Side-chain swaps in a minibinder against a NifU family protein

The target is a NifU family protein from Hyphomicrobiales.

Target sequence: MSGLSFDIAASGTDDAPAPDARQVLEALDEVRRRIRAHAGDIEVVSISADREVTLAFTGTCVACPAQAMTVGAAVLPAVEKLAGVRTVSVQGMTVSPASVRRIRAMFG

Starting binder sequence: PSPAMIAMNIRKGMVFIYMQLMKDPGVDAEALLAMARNAFGLSDKSMRKVRRIKDLVMEKIAKEGDRFTDKDMVALMKEVMQ

Folding the sequences together gives this model.
Amino acid sequence: MSGLSFDIAASGTDDAPAPDARQVLEALDEVRRRIRAHAGDIEVVSISADREVTLAFTGTCVACPAQAMTVGAAVLPAVEKLAGVRTVSVQGMTVSPASVRRIRAMFG
Amino acid sequence: PSPAMIAMNIRKGMVFIYMQLMKDPGVDAEALLAMARNAFGLSDKSMRKVRRIKDLVMEKIAKEGDRFTDKDMVALMKEVMQ
Repeated sequence: MSGLSFDIAASGTDDAPAPDARQVLEALDEVRRRIRAHAGDIEVVSISADREVTLAFTGTCVACPAQAMTVGAAVLPAVEKLAGVRTVSVQGMTVSPASVRRIRAMFG
Repeated sequence: PSPAMIAMNIRKGMVFIYMQLMKDPGVDAEALLAMARNAFGLSDKSMRKVRRIKDLVMEKIAKEGDRFTDKDMVALMKEVMQ
């Protein structure tokens, strides 16, 4: 139904334009290869003028035991490297946002 | 894969083990190690550090329980990775 939103506080480049989908997918290239190894993928749903990047998990990775780790330690850090991203929303997750936040803190 | 990527994947395995053991201390630890190896593409060499973390975390849970925190885990990982 709804995605889980994560604020990106890292860059301080609030004036940077929002990235396009190709820049986001390039940032995620290595991460996507790992997700595809488990019969899943992650796609860019939208990128707003408010610098919100919406991603969605697709395929059969819904039951993936490492989904929270993938989001917290791979997806979010990769997108955080892009200028012009303020918020990341991830749809298609079956894990709690608290687990993702704990993981982010441990890798932050 | 680069040395930095290998190190990051080891850390991912360590955190995965920690999160699962804190959630359910009775879980089959060997099954968790196998899941971590597969999920993060860890070599036998890399798995030695993940196994060391598994042992240390199980010891900490037994002695300290919920008093072992995420901050303690971060410090422990830094020690093992050095």

Every structure and every verdict on binding here comes from prediction, and none has been measured.

Candidate 1. The first swap puts tyrosine in place of Phe40, a residue in the binder's second helix that rests against the target's Met69. If this swap is made, binding is predicted to be better than in the starting design. Tyr40 still rests against Met69, so the contacts do not explain the gain, though the added hydroxyl may suit a partly exposed site. This candidate becomes the reference, the best design so far and the one on which further swaps are made.

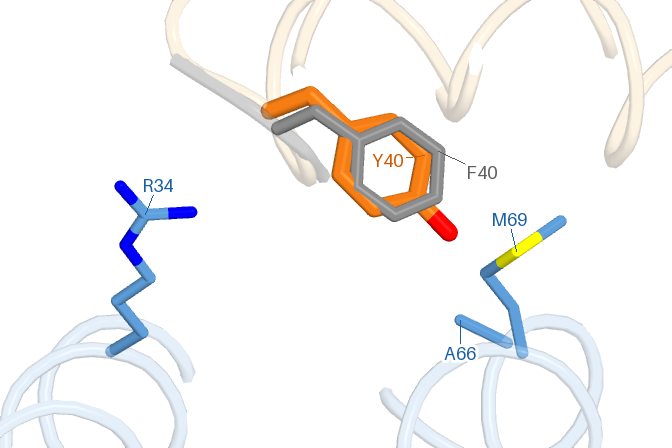
Tyrosine (orange) in place of the binder's Phe40 (gray), with the target's Arg34, Ala66 and Met69 in blue. Here and below, any dashes link polar atoms that lie close in one sampled model; some don't hold up in repeat predictions, and the text doesn't count them.

Candidate 2. Serine goes in place of Asn9, which sits in the binder's first helix and only grazes the target's Arg34. The prediction is that the binder holds the target about as well as before. Ser9 makes no lasting contact with the target, and losing so marginal a touch presumably costs little. The reference keeps Asn9.

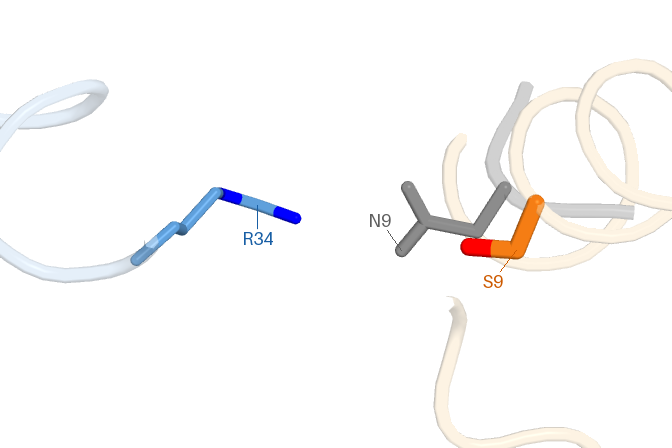
Serine in place of Asn9, shown with the target's Arg34.

Candidate 3. Next comes glutamate in place of Asp70, in the binder's fourth helix. The aspartate forms a salt bridge with the target's Arg102 and lies against Met106. With glutamate introduced, predicted affinity falls sharply. The binder can no longer be placed on the target with confidence, so there are no new contacts to read. Both residues are acidic and differ by one methylene group, which suggests that side-chain length matters here as well as charge. Asp70 stays.

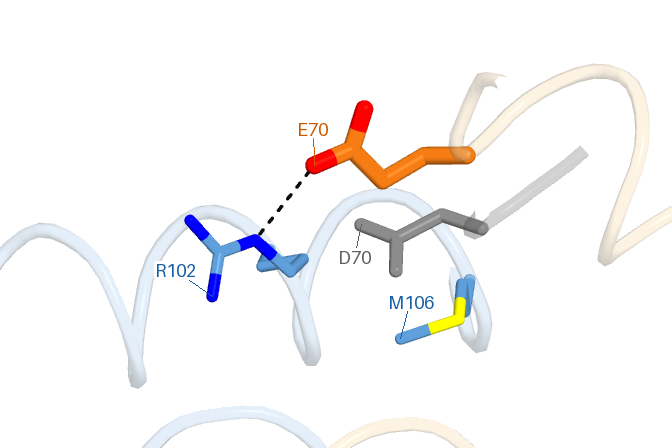
Glutamate in place of Asp70, shown with the target's Arg102 and Met106.

Candidate 4. This candidate has phenylalanine in place of Gln20, a first-helix residue that hydrogen bonds to the backbone of the target's Pro65. With this swap, the modelled association seems to deteriorate. Phe20 lies against the target's Ala63 and Pro65, but its ring cannot form that hydrogen bond. The binder's Met19 also loses touch with the target's Ser99, and its Met35 with Pro65. The new packing probably fails to repay these losses, and the swap is dropped.

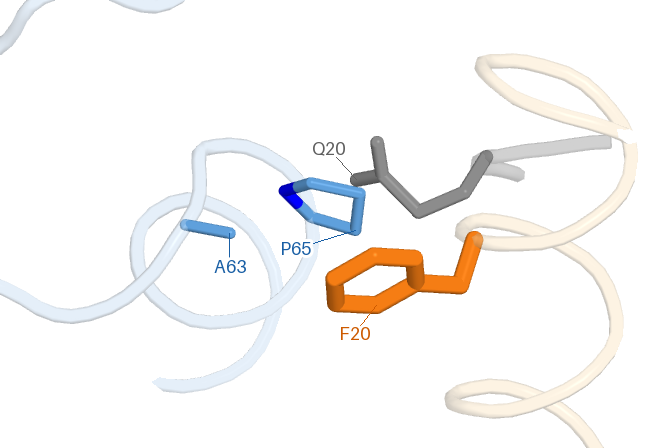
Phenylalanine in place of Gln20, shown with the target's Ala63 and Pro65.

Candidate 5. Leucine goes in place of Arg11, which reaches from the binder's first helix to lie against the target's Phe107. If this swap is made, binding is expected to be much poorer. No reliable arrangement of the complex emerges. Leucine might seem a natural partner for an aromatic ring, but arginine offers a longer reach and a flat, charged tip that can interact favorably with one. Either feature may be what is missed. The reference retains Arg11.

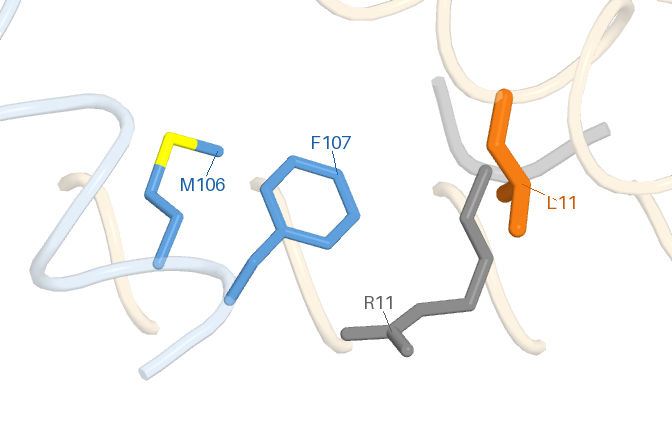
Leucine in place of Arg11, shown with the target's Met106 and Phe107.

Candidate 6. Here glycine is in place of Asp70, the binder residue that pairs with the target's Arg102 and touches Met106. The computed verdict is that the binder engages the target far less well, and its position becomes uncertain. Glycine has no side chain for either contact and also tends to destabilize helices. Taken with the glutamate result, this suggests that the site needs an acidic group at a particular distance from the backbone. The swap is discarded.

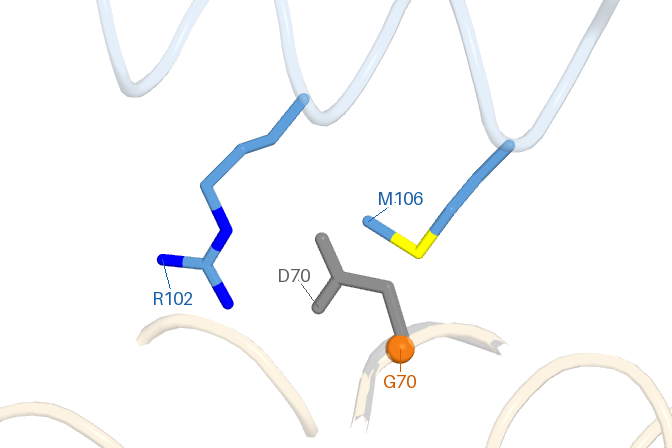
Glycine in place of Asp70, laid onto the reference's pose, with the target's Arg102 and Met106.

Candidate 7. Isoleucine now goes in place of Arg11, the binder's contact with the target's Phe107. With isoleucine introduced, predicted affinity drops steeply, and the model finds no convincing way to dock the binder. Isoleucine and leucine branch differently, but both are uncharged and shorter than arginine. Their shared outcome suggests that a hydrophobic side chain alone is not enough at this position. The reference is unchanged.

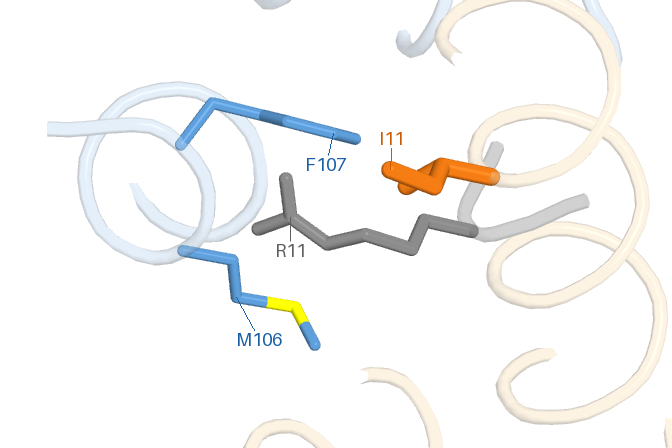
Isoleucine in place of Arg11, shown with the target's Met106 and Phe107.

Candidate 8. The swap is glutamine in place of Lys12, a first-helix residue that in the reference leans on the target's Met69 and Phe107. With it, the modelled association seems to improve. Gln12 keeps both contacts, also touches Ala73, and hydrogen bonds to the target's Arg34. A neutral amide can accept a hydrogen bond from arginine, whereas lysine's positive charge would tend to repel it, and this is a plausible source of the gain.

The surrounding interface shifts too. The binder's Met5, Asp70 and Met73 gain packing against the target's Glu30, Arg102 and Met106, respectively, while its Phe16, Met19 and Met35 lose contact with the target's Ala66, Ser99 and Pro65. This candidate, carrying Tyr40 and Gln12, becomes the reference.

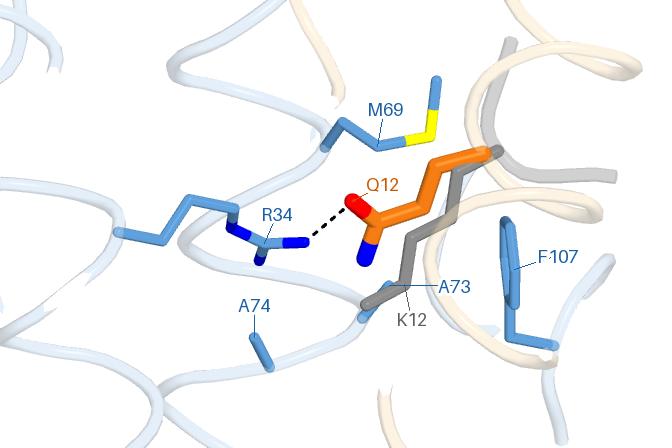
Glutamine in place of Lys12, shown with the target's Arg34, Met69, Ala73, Ala74 and Phe107.

Candidate 9. Tryptophan goes in place of Tyr18, whose ring extends from the binder's first helix onto the target's Met106. If this swap is made, binding is predicted to be far poorer. The complex has no trustworthy pose to inspect. Tryptophan is still aromatic, but it is bulkier and lacks the hydroxyl, so the site may depend on tyrosine's particular shape or polar tip. Tyr18 is kept.

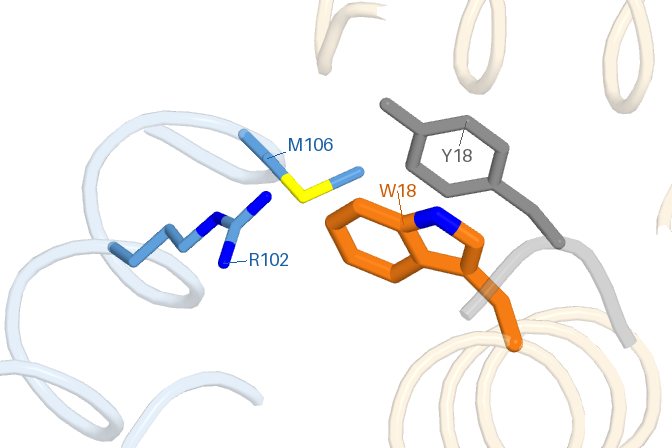
Tryptophan in place of Tyr18, shown with the target's Arg102 and Met106.

Candidate 10. This candidate has aspartate in place of Met5, near the start of the binder's first helix, where the methionine lies along the target's Glu30. The prediction is that the binder holds the target less well. Asp5 brings a negative charge close to the negative Glu30. Repulsion between them, along with the loss of methionine's packing, is the likely cause. The reference keeps Met5.

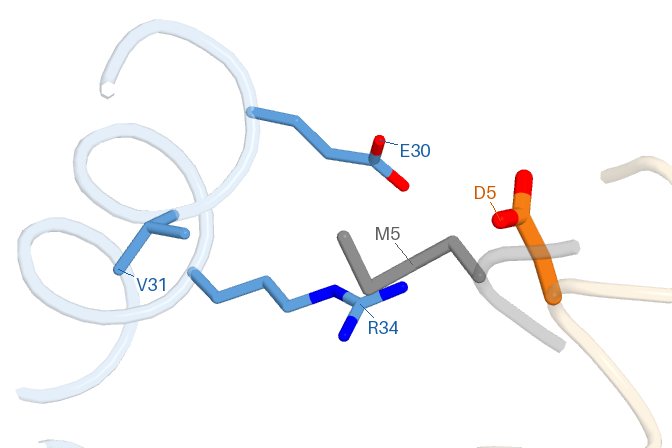
Aspartate in place of Met5, shown with the target's Glu30, Val31 and Arg34.

Candidate 11. Asparagine goes in place of Val15, a first-helix residue nestled among the target's Met69, Met106 and Phe107. With asparagine introduced, computed affinity falls a long way, and the binder has no dependable placement. The two side chains are similar in size, so polarity is the more likely problem. An amide buried in this nonpolar patch would give up its hydrogen bonds to water with little to replace them. Val15 stays.

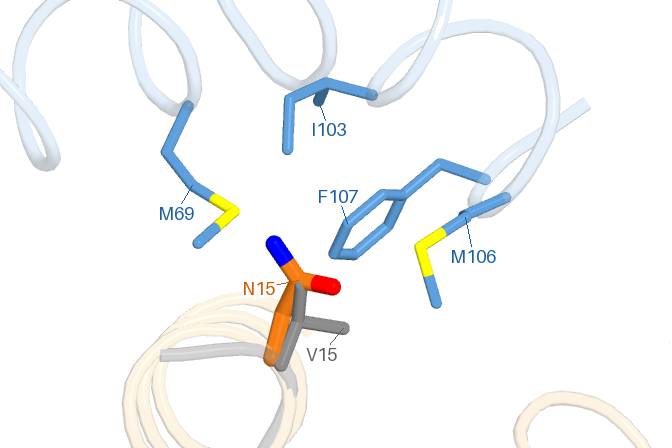
Asparagine in place of Val15, laid onto the reference's pose, with the target's Met69, Ile103, Met106 and Phe107.

Candidate 12. Next is leucine in place of Met8, which sits in the binder's first helix and touches the target's Phe107. With this swap, the predicted association seems to strengthen. Leu8 keeps that contact and also fits against the target's Ala73 and Ala74, probably because its branched end fills the space beside these small residues better than methionine's slender chain. Nearby, the binder's Ser2 gains hydrogen bonds to the target's Glu30 through both backbone and side chain, which may contribute. The reference now carries Leu8, Gln12 and Tyr40.

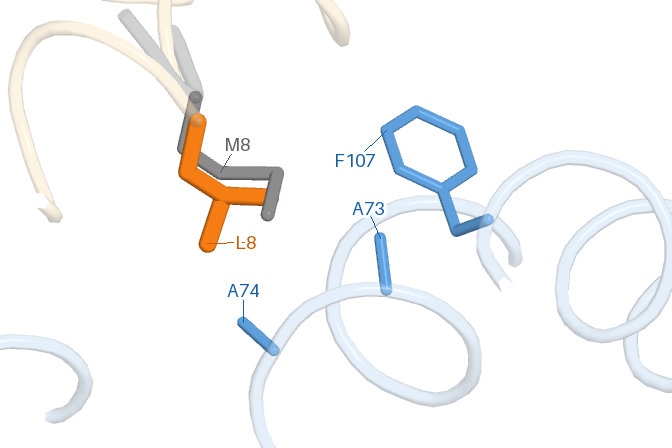
Leucine in place of Met8, shown with the target's Ala73, Ala74 and Phe107.

Candidate 13. Leucine goes in place of Tyr18, the binder's aromatic contact with the target's Met106. If this swap is made, binding is expected to be much weaker. The prediction does not settle on a credible complex. Since both the smaller leucine and the larger tryptophan fare badly, the site appears to want more than a nonpolar surface. These swaps cannot tell us whether tyrosine's ring shape or its hydroxyl matters more. The reference retains Tyr18.

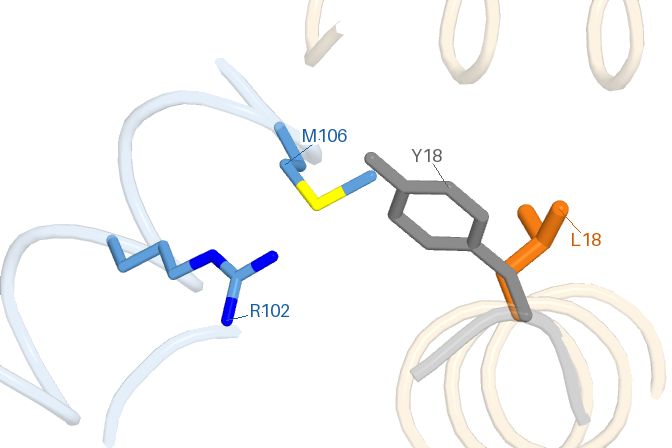
Leucine in place of Tyr18, laid onto the reference's pose, with the target's Arg102 and Met106.

Candidate 14. Here tryptophan is in place of Phe16, a first-helix residue that now just brushes the target's Met69. The computed verdict is that the binder holds the target much as before. Trp16 makes only glancing contact with Ala66 and Met69. The position seems to lie at the margin of the interface, where a bigger ring finds room but little to grip. The swap is not carried forward.

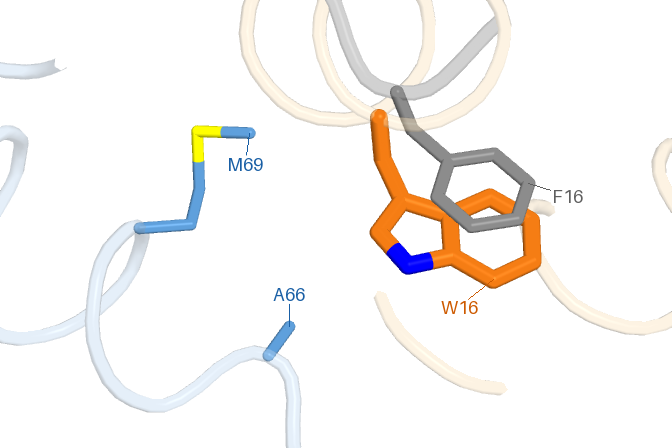
Tryptophan in place of Phe16, shown with the target's Ala66 and Met69.

Candidate 15. Alanine goes in place of Pro1, at the binder's amino terminus, which has only a faint contact with the target's Glu30. With alanine introduced, predicted affinity holds about steady. Ala1 touches Glu30 just as lightly, so this loose end of the chain probably contributes little with either residue. The reference keeps Pro1.

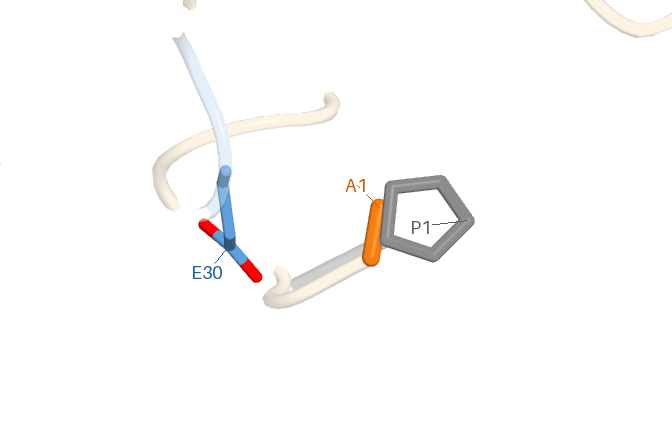
Alanine in place of Pro1, shown with the target's Glu30.

Candidate 16. Glutamate in place of Asp70 is tried again, now in a binder that has Leu8 and Gln12. The aspartate lies against the target's Arg102 and Met106 and forms a salt bridge with the arginine. With this swap, the modelled association seems to weaken, though less severely than in candidate 3. Glu70 keeps the salt bridge and both packing contacts, so the contacts alone do not explain the loss. The longer side chain may make the same interactions with less comfortable geometry. Asp70 remains.

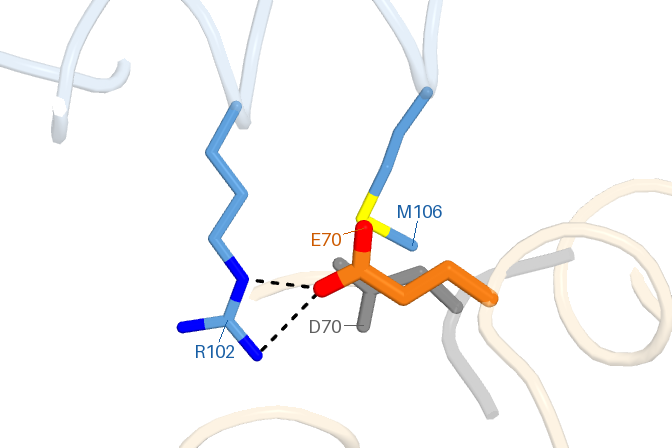
Glutamate in place of Asp70, shown with the target's Arg102 and Met106.

Candidate 17. Leucine in place of Arg11 is also repeated on the current reference, where the arginine still lies against the target's Phe107. If this swap is made, binding is predicted to be far poorer. This time the complex can be modelled, and Leu11 does touch Phe107. Simply keeping that contact is therefore not sufficient. Arginine's charge or reach may matter, although the contacts do not reveal how. The swap is discarded.

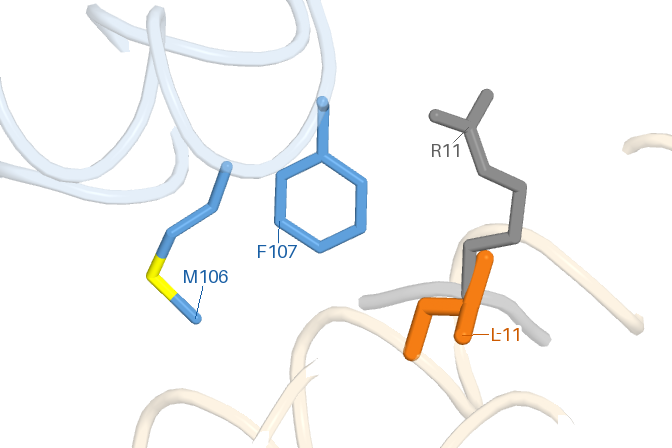
Leucine in place of Arg11, shown with the target's Met106 and Phe107.

The best design overall is candidate 12, with leucine in place of Met8, glutamine in place of Lys12 and tyrosine in place of Phe40. It is predicted to bind far better than the starting design, and its interface is modelled with confidence.

Final binder sequence: PSPAMIALNIRQGMVFIYMQLMKDPGVDAEALLAMARNAYGLSDKSMRKVRRIKDLVMEKIAKEGDRFTDKDMVALMKEVMQ

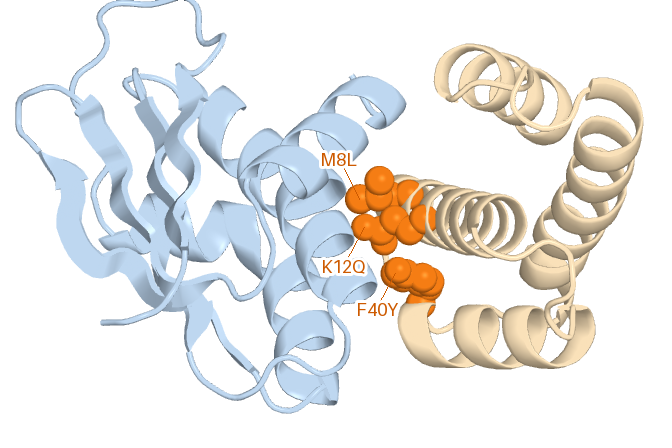
The whole final complex, with the target in pale blue, the binder in pale orange and the side chains that differ from the start as orange spheres.

The predictions favor a binder that covers the target's nonpolar helical surface around Met69, Ala73, Ala74, Met106 and Phe107. The binder's first helix does most of this work, with a branched hydrophobic leucine at position 8, a nonpolar valine at 15 and tyrosine at 18. Its Met19 adds packing against the target's Arg102 and Ile103, and its Met73 and Val74 help cover Met106 from the fourth helix. At position 40, tyrosine is preferred to phenylalanine, and in the final model it lies against the target's Arg34 and Met69.

Around that patch, the predictions favor closely matched polar partners. These are the binder's neutral Gln12 for the target's Arg34, its short, acidic Asp70 for Arg102, and its Ser2 for Glu30. The binder's Asn9 also hydrogen bonds to Arg34 in the final model, although serine was tolerated there earlier. Arg11 is strongly preferred beside the target's Phe107, while binder positions 1 and 16 are indifferent to the swaps tried.

The changes to avoid, by these predictions, are a negative charge at position 5 beside the target's Glu30, a polar amide at 15, leucine or isoleucine at 11, and phenylalanine at 20. Even swaps that look conservative, such as tryptophan in place of Tyr18 or glutamate in place of Asp70, are predicted to weaken binding.